Sequence changes in a minibinder against YafY

The binder covers a mostly helical surface of YafY, a putative DNA-binding transcriptional regulator from Actinomycetes. Nonpolar and small polar side chains make up much of this surface, along with two arginines and a loop containing glycine and proline.

Target sequence: MTSAASRDNHLTVRRVERQQHLIERLHASADRVTVGTLAHDFGVSERTIARDIERLRLSGVPVDVAPGRGGGAVIVRRADIPPIAFDLREIAALISSLTALGPTASESATSAMRKLTTALTGA

Starting binder sequence: MTEEEYSEEWLRNLRDVAAWAKRLLDEGKLSGEDERDIRALYERLKATIADGEVELRRIRRARRAAAQ

The two are predicted to dock like this:
Amino acid sequence: MTSAASRDNHLTVRRVERQQHLIERLHASADRVTVGTLAHDFGVSERTIARDIERLRLSGVPVDVAPGRGGGAVIVRRADIPPIAFDLREIAALISSLTALGPTASESATSAMRKLTTALTGA
Amino acid sequence: MTEEEYSEEWLRNLRDVAAWAKRLLDEGKLSGEDERDIRALYERLKATIADGEVELRRIRRARRAAAQ
């Protein structure tokens, strides 16, 4: 017995997981990636990719989109992101959240946990 | 990385952070909300590590069964 609310929650989770992986895919590329390539890589329609990109832009992710033939998306790299200081309670909250995601949620989540662990323990 | 390798790294990280949290609690210098939050984190880490150890054993058994 699957309710409409349960199906909606499942689809929302899949969309968020895809959006995180989309960020990682764009970060891995030095050049623009076409919507067609992204659609193929993710097994979804080009319309779905375009909507995902729009959602990321509205959320503040710096995705630059070039229209037309040969266009595509790229994440604008900010070379000067300053160091970020966290207090103890913020660290506890971040680690608690990452712990809930588990080891296979995404490579970025695993990398963030590794960085936090190393900073805290010196290892 | 394989599923086993990711799980091993994740558990290593969790154990290291749990040890760090325990050292802070044992030093006795935390107070108020800091002590409460770090203790809650430590207890959560212990539970998660225990679950992860069970899962890692399941992964290893499945790998061995596939190799036979």

Every structure and outcome here is a computed prediction, untested by experiment. The binder has 68 residues and meets the target with two helices; residues numbered 88 and above belong to the target. Each mutant is compared with the parent sequence, meaning the best design up to that point.

Is Trp10Ile+Leu14Tyr likely to harm binding? Yes, it is predicted to be very harmful. In the parent's first helix, Trp10 lies against target Leu98, Thr99, Gly102, Pro103 and Met113, while Leu14 touches Thr99. The mutant cannot be placed reliably on the target. Removing the broad tryptophan ring or crowding position 14 could be responsible, but the two effects cannot be separated.

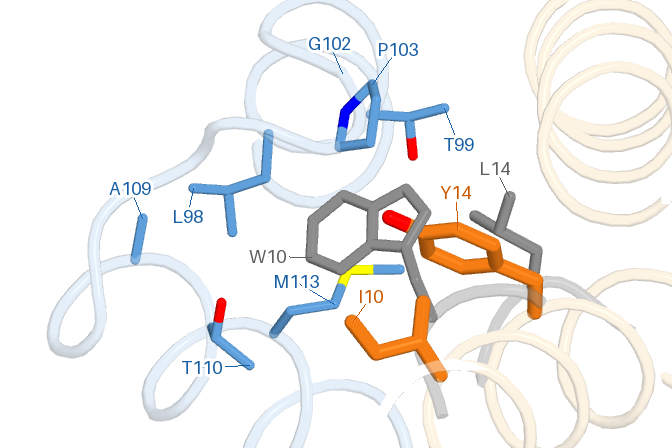
Trp10Ile+Leu14Tyr near target Leu98, Thr99, Pro103 and Met113, with old side chains gray, new ones orange and target residues blue. Each close-up shows one of several predicted models, with close polar atoms joined by dashes; the text follows the consensus of the predictions, so the two can differ.

Is the Asp34Glu mutant an improvement over the parent sequence? Yes, a predicted improvement. Asp34, in the second helix, touches target Leu88. Glutamate keeps that contact and also reaches Arg89, while binder Leu24 settles against Leu88. The extra methylene probably helps the acidic side chain lie alongside the positive arginine. This change is carried forward.

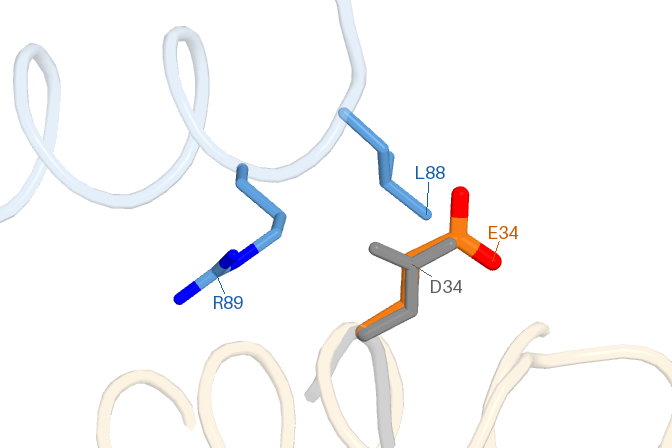
Asp34Glu beside target Leu88 and Arg89.

Suppose we need a binder at least as good as the parent sequence. Does Trp20Phe clear that bar? Yes, it is predicted to match it. Trp20, in the first helix, rests on target Leu88 and Leu120, whereas phenylalanine meets Leu120 and Thr121. Binder Leu41 also loses touch with target Ile95. A smaller aromatic ring seems adequate but offers no advantage, so Trp20 stays.

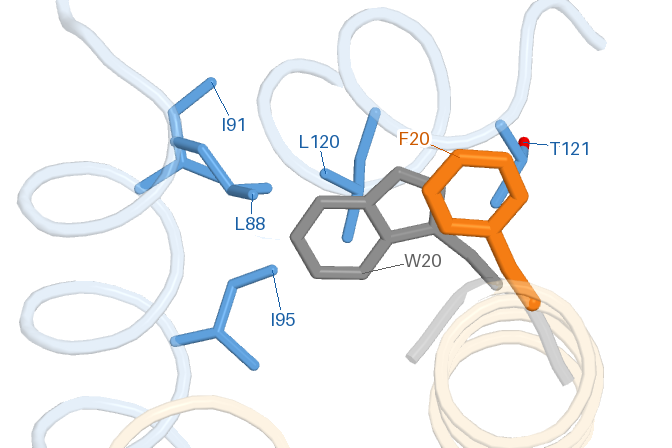
Trp20Phe among target Leu88, Ile91, Ile95, Leu120 and Thr121.

True or false: the Val17Leu mutant binds less tightly than the parent sequence. False; it is predicted to bind much more tightly. Both side chains reach from the first helix to target Ile95 and Thr117, so no new partner explains the gain. Leucine may fill the largely nonpolar space better, and it generally suits a helix better than beta-branched valine. Leu17 joins the parent sequence.

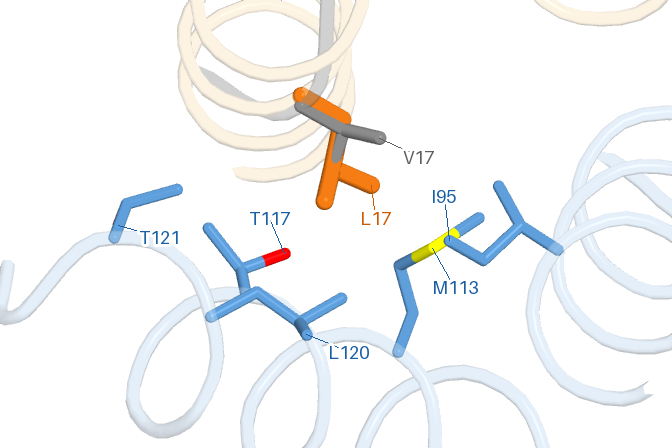
Val17Leu with target Ile95, Met113 and Thr117.

If we introduce Asn13Tyr, should the binder improve? No, expect no meaningful difference. Asn13, in the first helix, touches target Thr117, and tyrosine extends to Met113 and Arg114 too. Binder Leu17 gains contact with Met113, but Glu9 loses its salt bridge to Arg114 and Trp10 parts from Thr99. The gains and losses may cancel, and Asn13 remains.

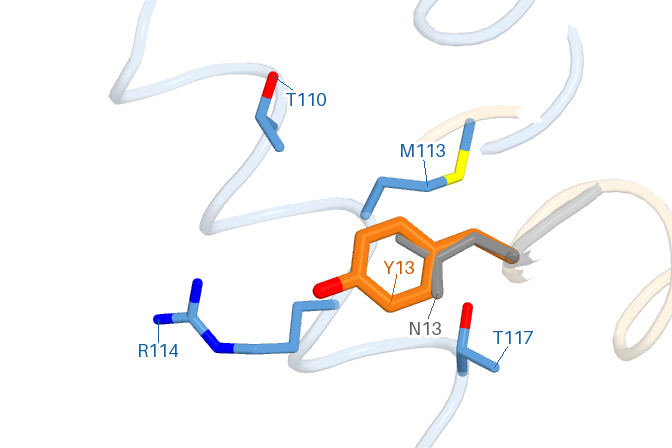
Asn13Tyr near target Met113, Arg114 and Thr117, with the old binder overlaid on the new pose.

Is Glu33Lys+Arg64Lys likely to harm binding? No, the pair is predicted to be neutral. Both positions are in the second helix, and position 64 has no lasting target contact with either side chain. Lys33 gives up glutamate's salt bridge to target Arg89 but still lies against it. Tolerance of the reversed charge suggests that this bridge contributes little. Neither change is kept.

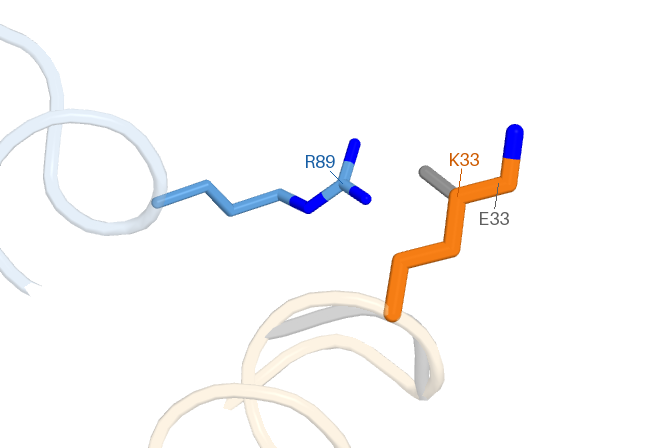
Glu33Lys beside target Arg89.

Does Glu34Trp improve on the parent sequence? No, it is a large step backward in the prediction. Glu34 fits against target Leu88 and Arg89, but with tryptophan no dependable bound arrangement emerges. The rigid ring may be too bulky for a site that accommodates smaller, acidic side chains.

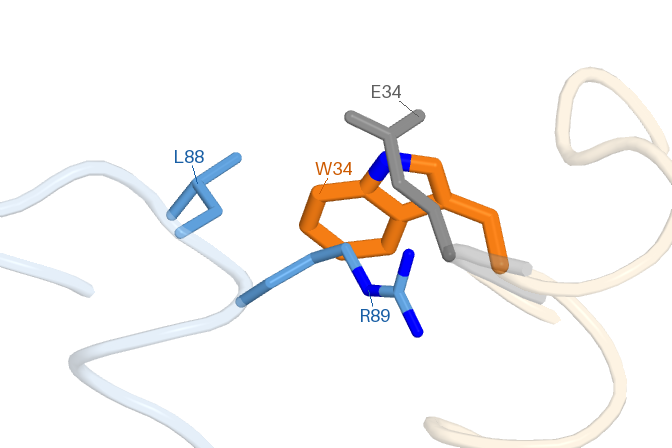
Glu34Trp with target Leu88 and Arg89.

Does Glu9Tyr meet the standard set by the parent sequence? No, it is predicted to fall far short. Glu9, in the first helix, forms a salt bridge with target Arg114. Tyrosine instead leans on Thr110 and Arg114, and binder Leu17 picks up Met113. Losing the negative charge may matter, but Asn13Tyr breaks the same bridge at no net cost, so the contacts do not fully explain the decline.

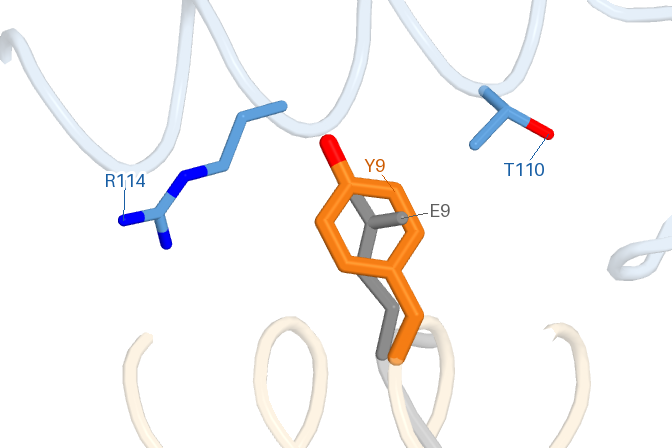
Glu9Tyr near target Thr110 and Arg114.

True or false: Asp37Ser weakens binding relative to the parent sequence. False; predicted binding is roughly equal. Asp37, in the second helix, forms a salt bridge with target Arg89, while serine only grazes Arg89 and Ala92. Binder Arg36 also no longer sits close to Arg89, so reduced repulsion between these positive charges may offset the lost bridge. The parent keeps Asp37.

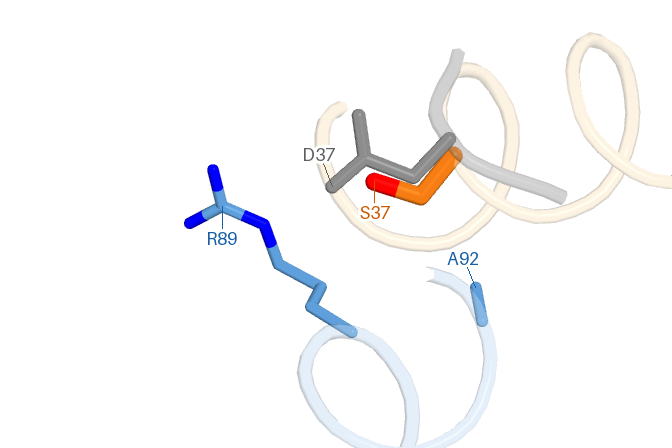
Asp37Ser near target Arg89 and Ala92.

If we introduce Glu33Asp, should we expect a better binder? No, expect about the same binding. The shorter acid preserves both the packing and the salt bridge with target Arg89. Side-chain length appears to matter less here than at position 34, and Glu33 stays.

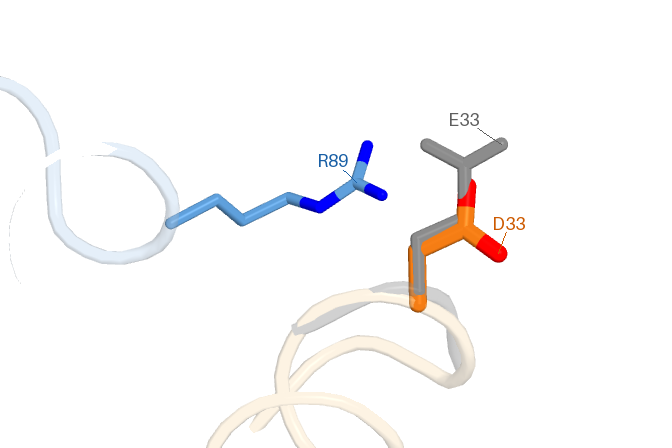
Glu33Asp beside target Arg89.

Is Asn13Leu+Arg36Glu likely to be harmful? No, its computed effect is neutral. Leu13 keeps target Thr117 and adds Met113 and Arg114, while binder Leu17 gains Met113 and Trp10 loses Thr99. In the second helix, Glu36 removes a positive charge near target Arg89 but makes no persistent contact itself. Broader packing and less repulsion bring no apparent net benefit, and neither change is retained.

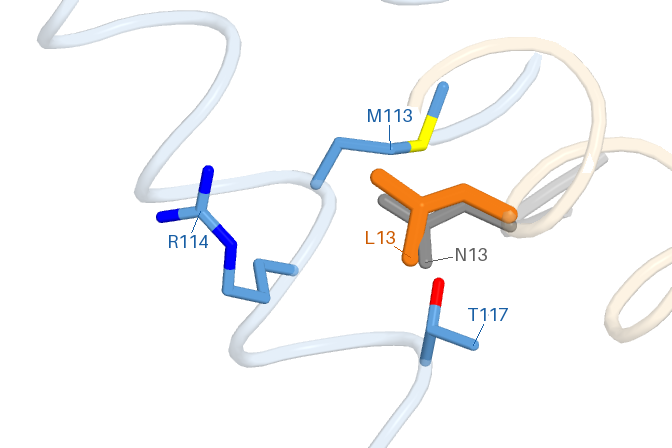
Asn13Leu with target Met113, Arg114 and Thr117.

Is the Asp37Leu mutant an improvement over the parent sequence? No, it is a predicted step backward. Leucine trades the salt bridge for packing against target Arg89 and Ala92. Binder Tyr6 gains target Thr110 and Arg36 no longer crowds Arg89, but Leu24 loses Leu88 and Glu34 loses Arg89. Since serine does without the bridge, the likelier problem is that leucine's bulk disturbs those neighboring contacts.

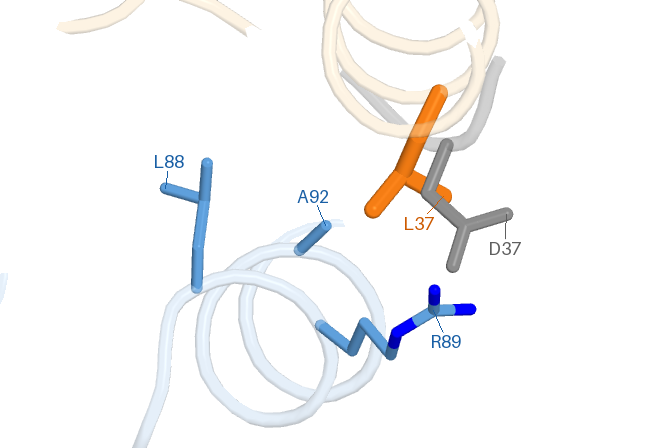
Asp37Leu among target Leu88, Arg89 and Ala92.

We need a binder no worse than the parent sequence. Does Asp16Leu+Arg44Gln qualify? Yes, and it is predicted to surpass it. In the first helix, Asp16 only skims target Thr117, Thr121 and Ala123, whereas leucine sits against Thr117 and Ala123, whose methyl groups plausibly suit a nonpolar partner. In the second helix, Gln44 retains arginine's hydrogen bond to target Ser96 and its packing with Ser96 and Thr99, and adds a hydrogen bond to the Ser96 backbone. Binder Trp10 loses contact with Thr99. Either change, or both, could account for the gain, and both are carried forward.

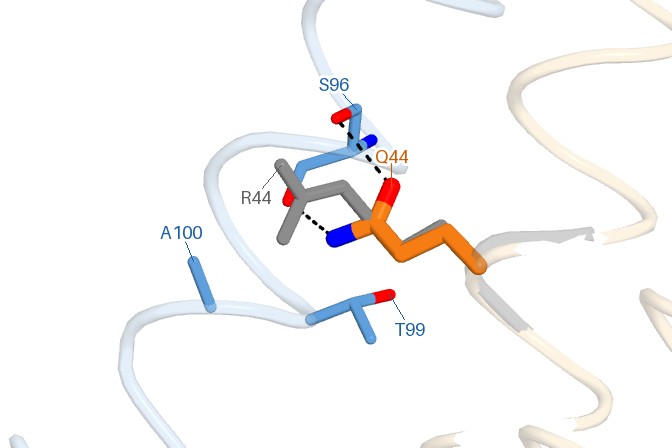
Arg44Gln near target Ser96, Thr99 and Ala100.

True or false: the Asp37Ala mutant binds less tightly than the parent sequence. False; modelled binding is about equal. Alanine forfeits the salt bridge and only brushes target Arg89 and Ala92, while binder Trp10 regains Thr99 and Trp20 reaches Thr121. As with serine, small size appears to count for more than charge here. The change is not adopted.

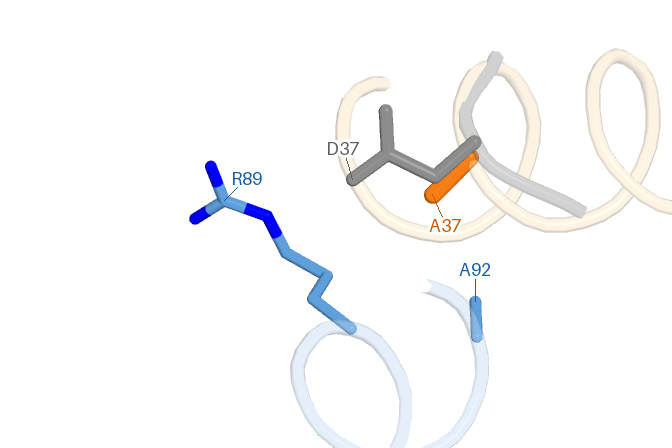
Asp37Ala near target Arg89 and Ala92.

If we introduce Asn13Tyr into the current parent sequence, should binding improve? No, again expect little difference. Tyrosine adds target Met113 and Arg114 to the Thr117 contact, and the bridge from binder Glu9 to Arg114 disappears once more. Having Leu16 nearby does not seem to alter the trade, so Asn13 remains.

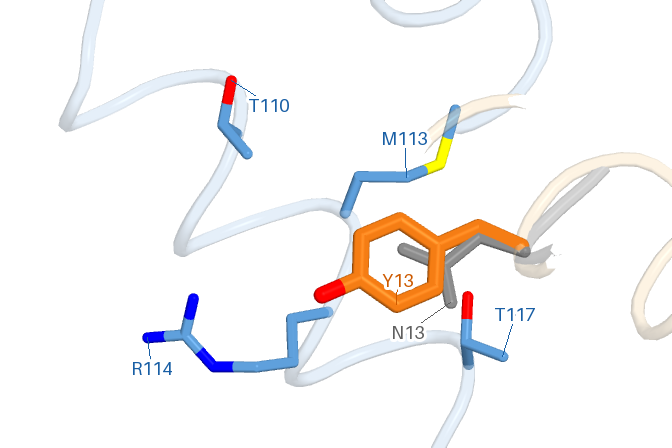
Asn13Tyr with target Thr110, Met113, Arg114 and Thr117.

Is Ser7Gln likely to harm binding? No, it is expected to be neutral. This first-helix position makes only glancing contact with Pro103 in the target's loop, whichever side chain it carries. It probably lies too near the edge of the interface for the added length to matter, and Ser7 stays.

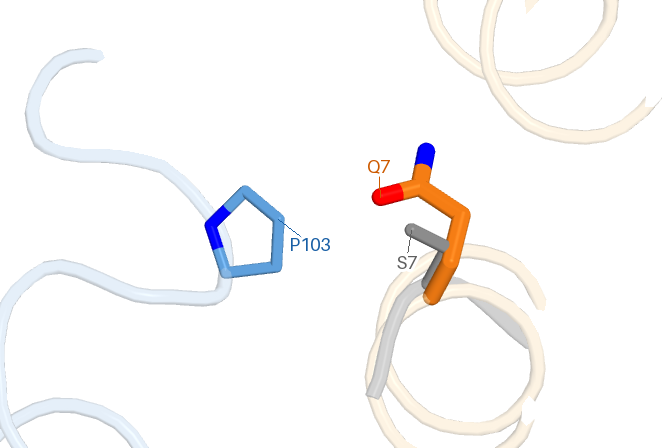
Ser7Gln near target Pro103.

Is Gln44Tyr an improvement over the parent sequence? No, it is predicted to be on par. Tyrosine still rests on target Ser96 and Thr99 but lacks glutamine's hydrogen bonds, while binder Trp10 gains Thr99 and Trp20 gains Thr121. Those hydrogen bonds may contribute little, or packing may replace them. Gln44 is retained.

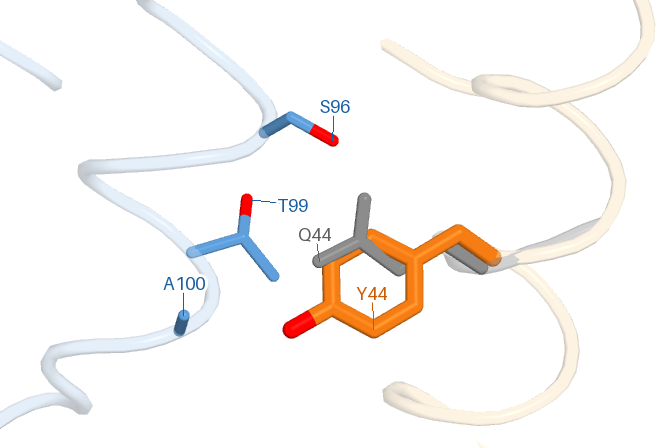
Gln44Tyr near target Ser96, Thr99 and Ala100.

The best design overall carries Asp16Leu+Val17Leu+Asp34Glu+Arg44Gln. It is predicted to bind far better than the starting binder, and its interface is modelled with confidence.

Final binder sequence: MTEEEYSEEWLRNLRLLAAWAKRLLDEGKLSGEEERDIRALYEQLKATIADGEVELRRIRRARRAAAQ

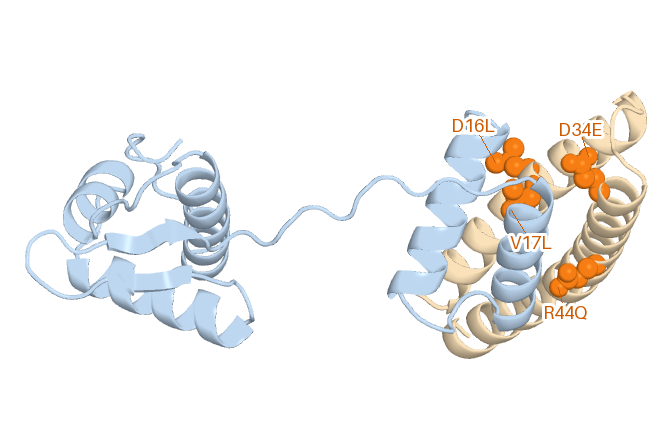
The whole final complex, with the target pale blue, the binder pale orange and side chains that differ from the start as orange spheres.

Against this target, the predictions favor a nonpolar center with acidic residues near the arginines. Leucine at binder position 17, against target Ile95, Met113 and Thr117, gives the clearest single gain. Around it, an aromatic ring at position 20, together with Leu24, Ile38 and Leu41, covers the patch containing target Leu88, Ala92, Ile95 and Leu120. Trp10 by the target's loop and Leu14 on Thr99 are favored as a pair, as are Leu16 and Gln44, although tyrosine serves equally at position 44.

Among the charged positions, the predictions favor glutamate at 9, facing target Arg114, and at 34, against Leu88 and Arg89. The salt bridges from positions 33 and 37 appear dispensable, provided 37 stays small, and larger side chains at 7 and 13 bring no evident benefit. The changes to avoid are tyrosine at 9, tryptophan at 34, leucine at 37 and the combination of isoleucine at 10 with tyrosine at 14.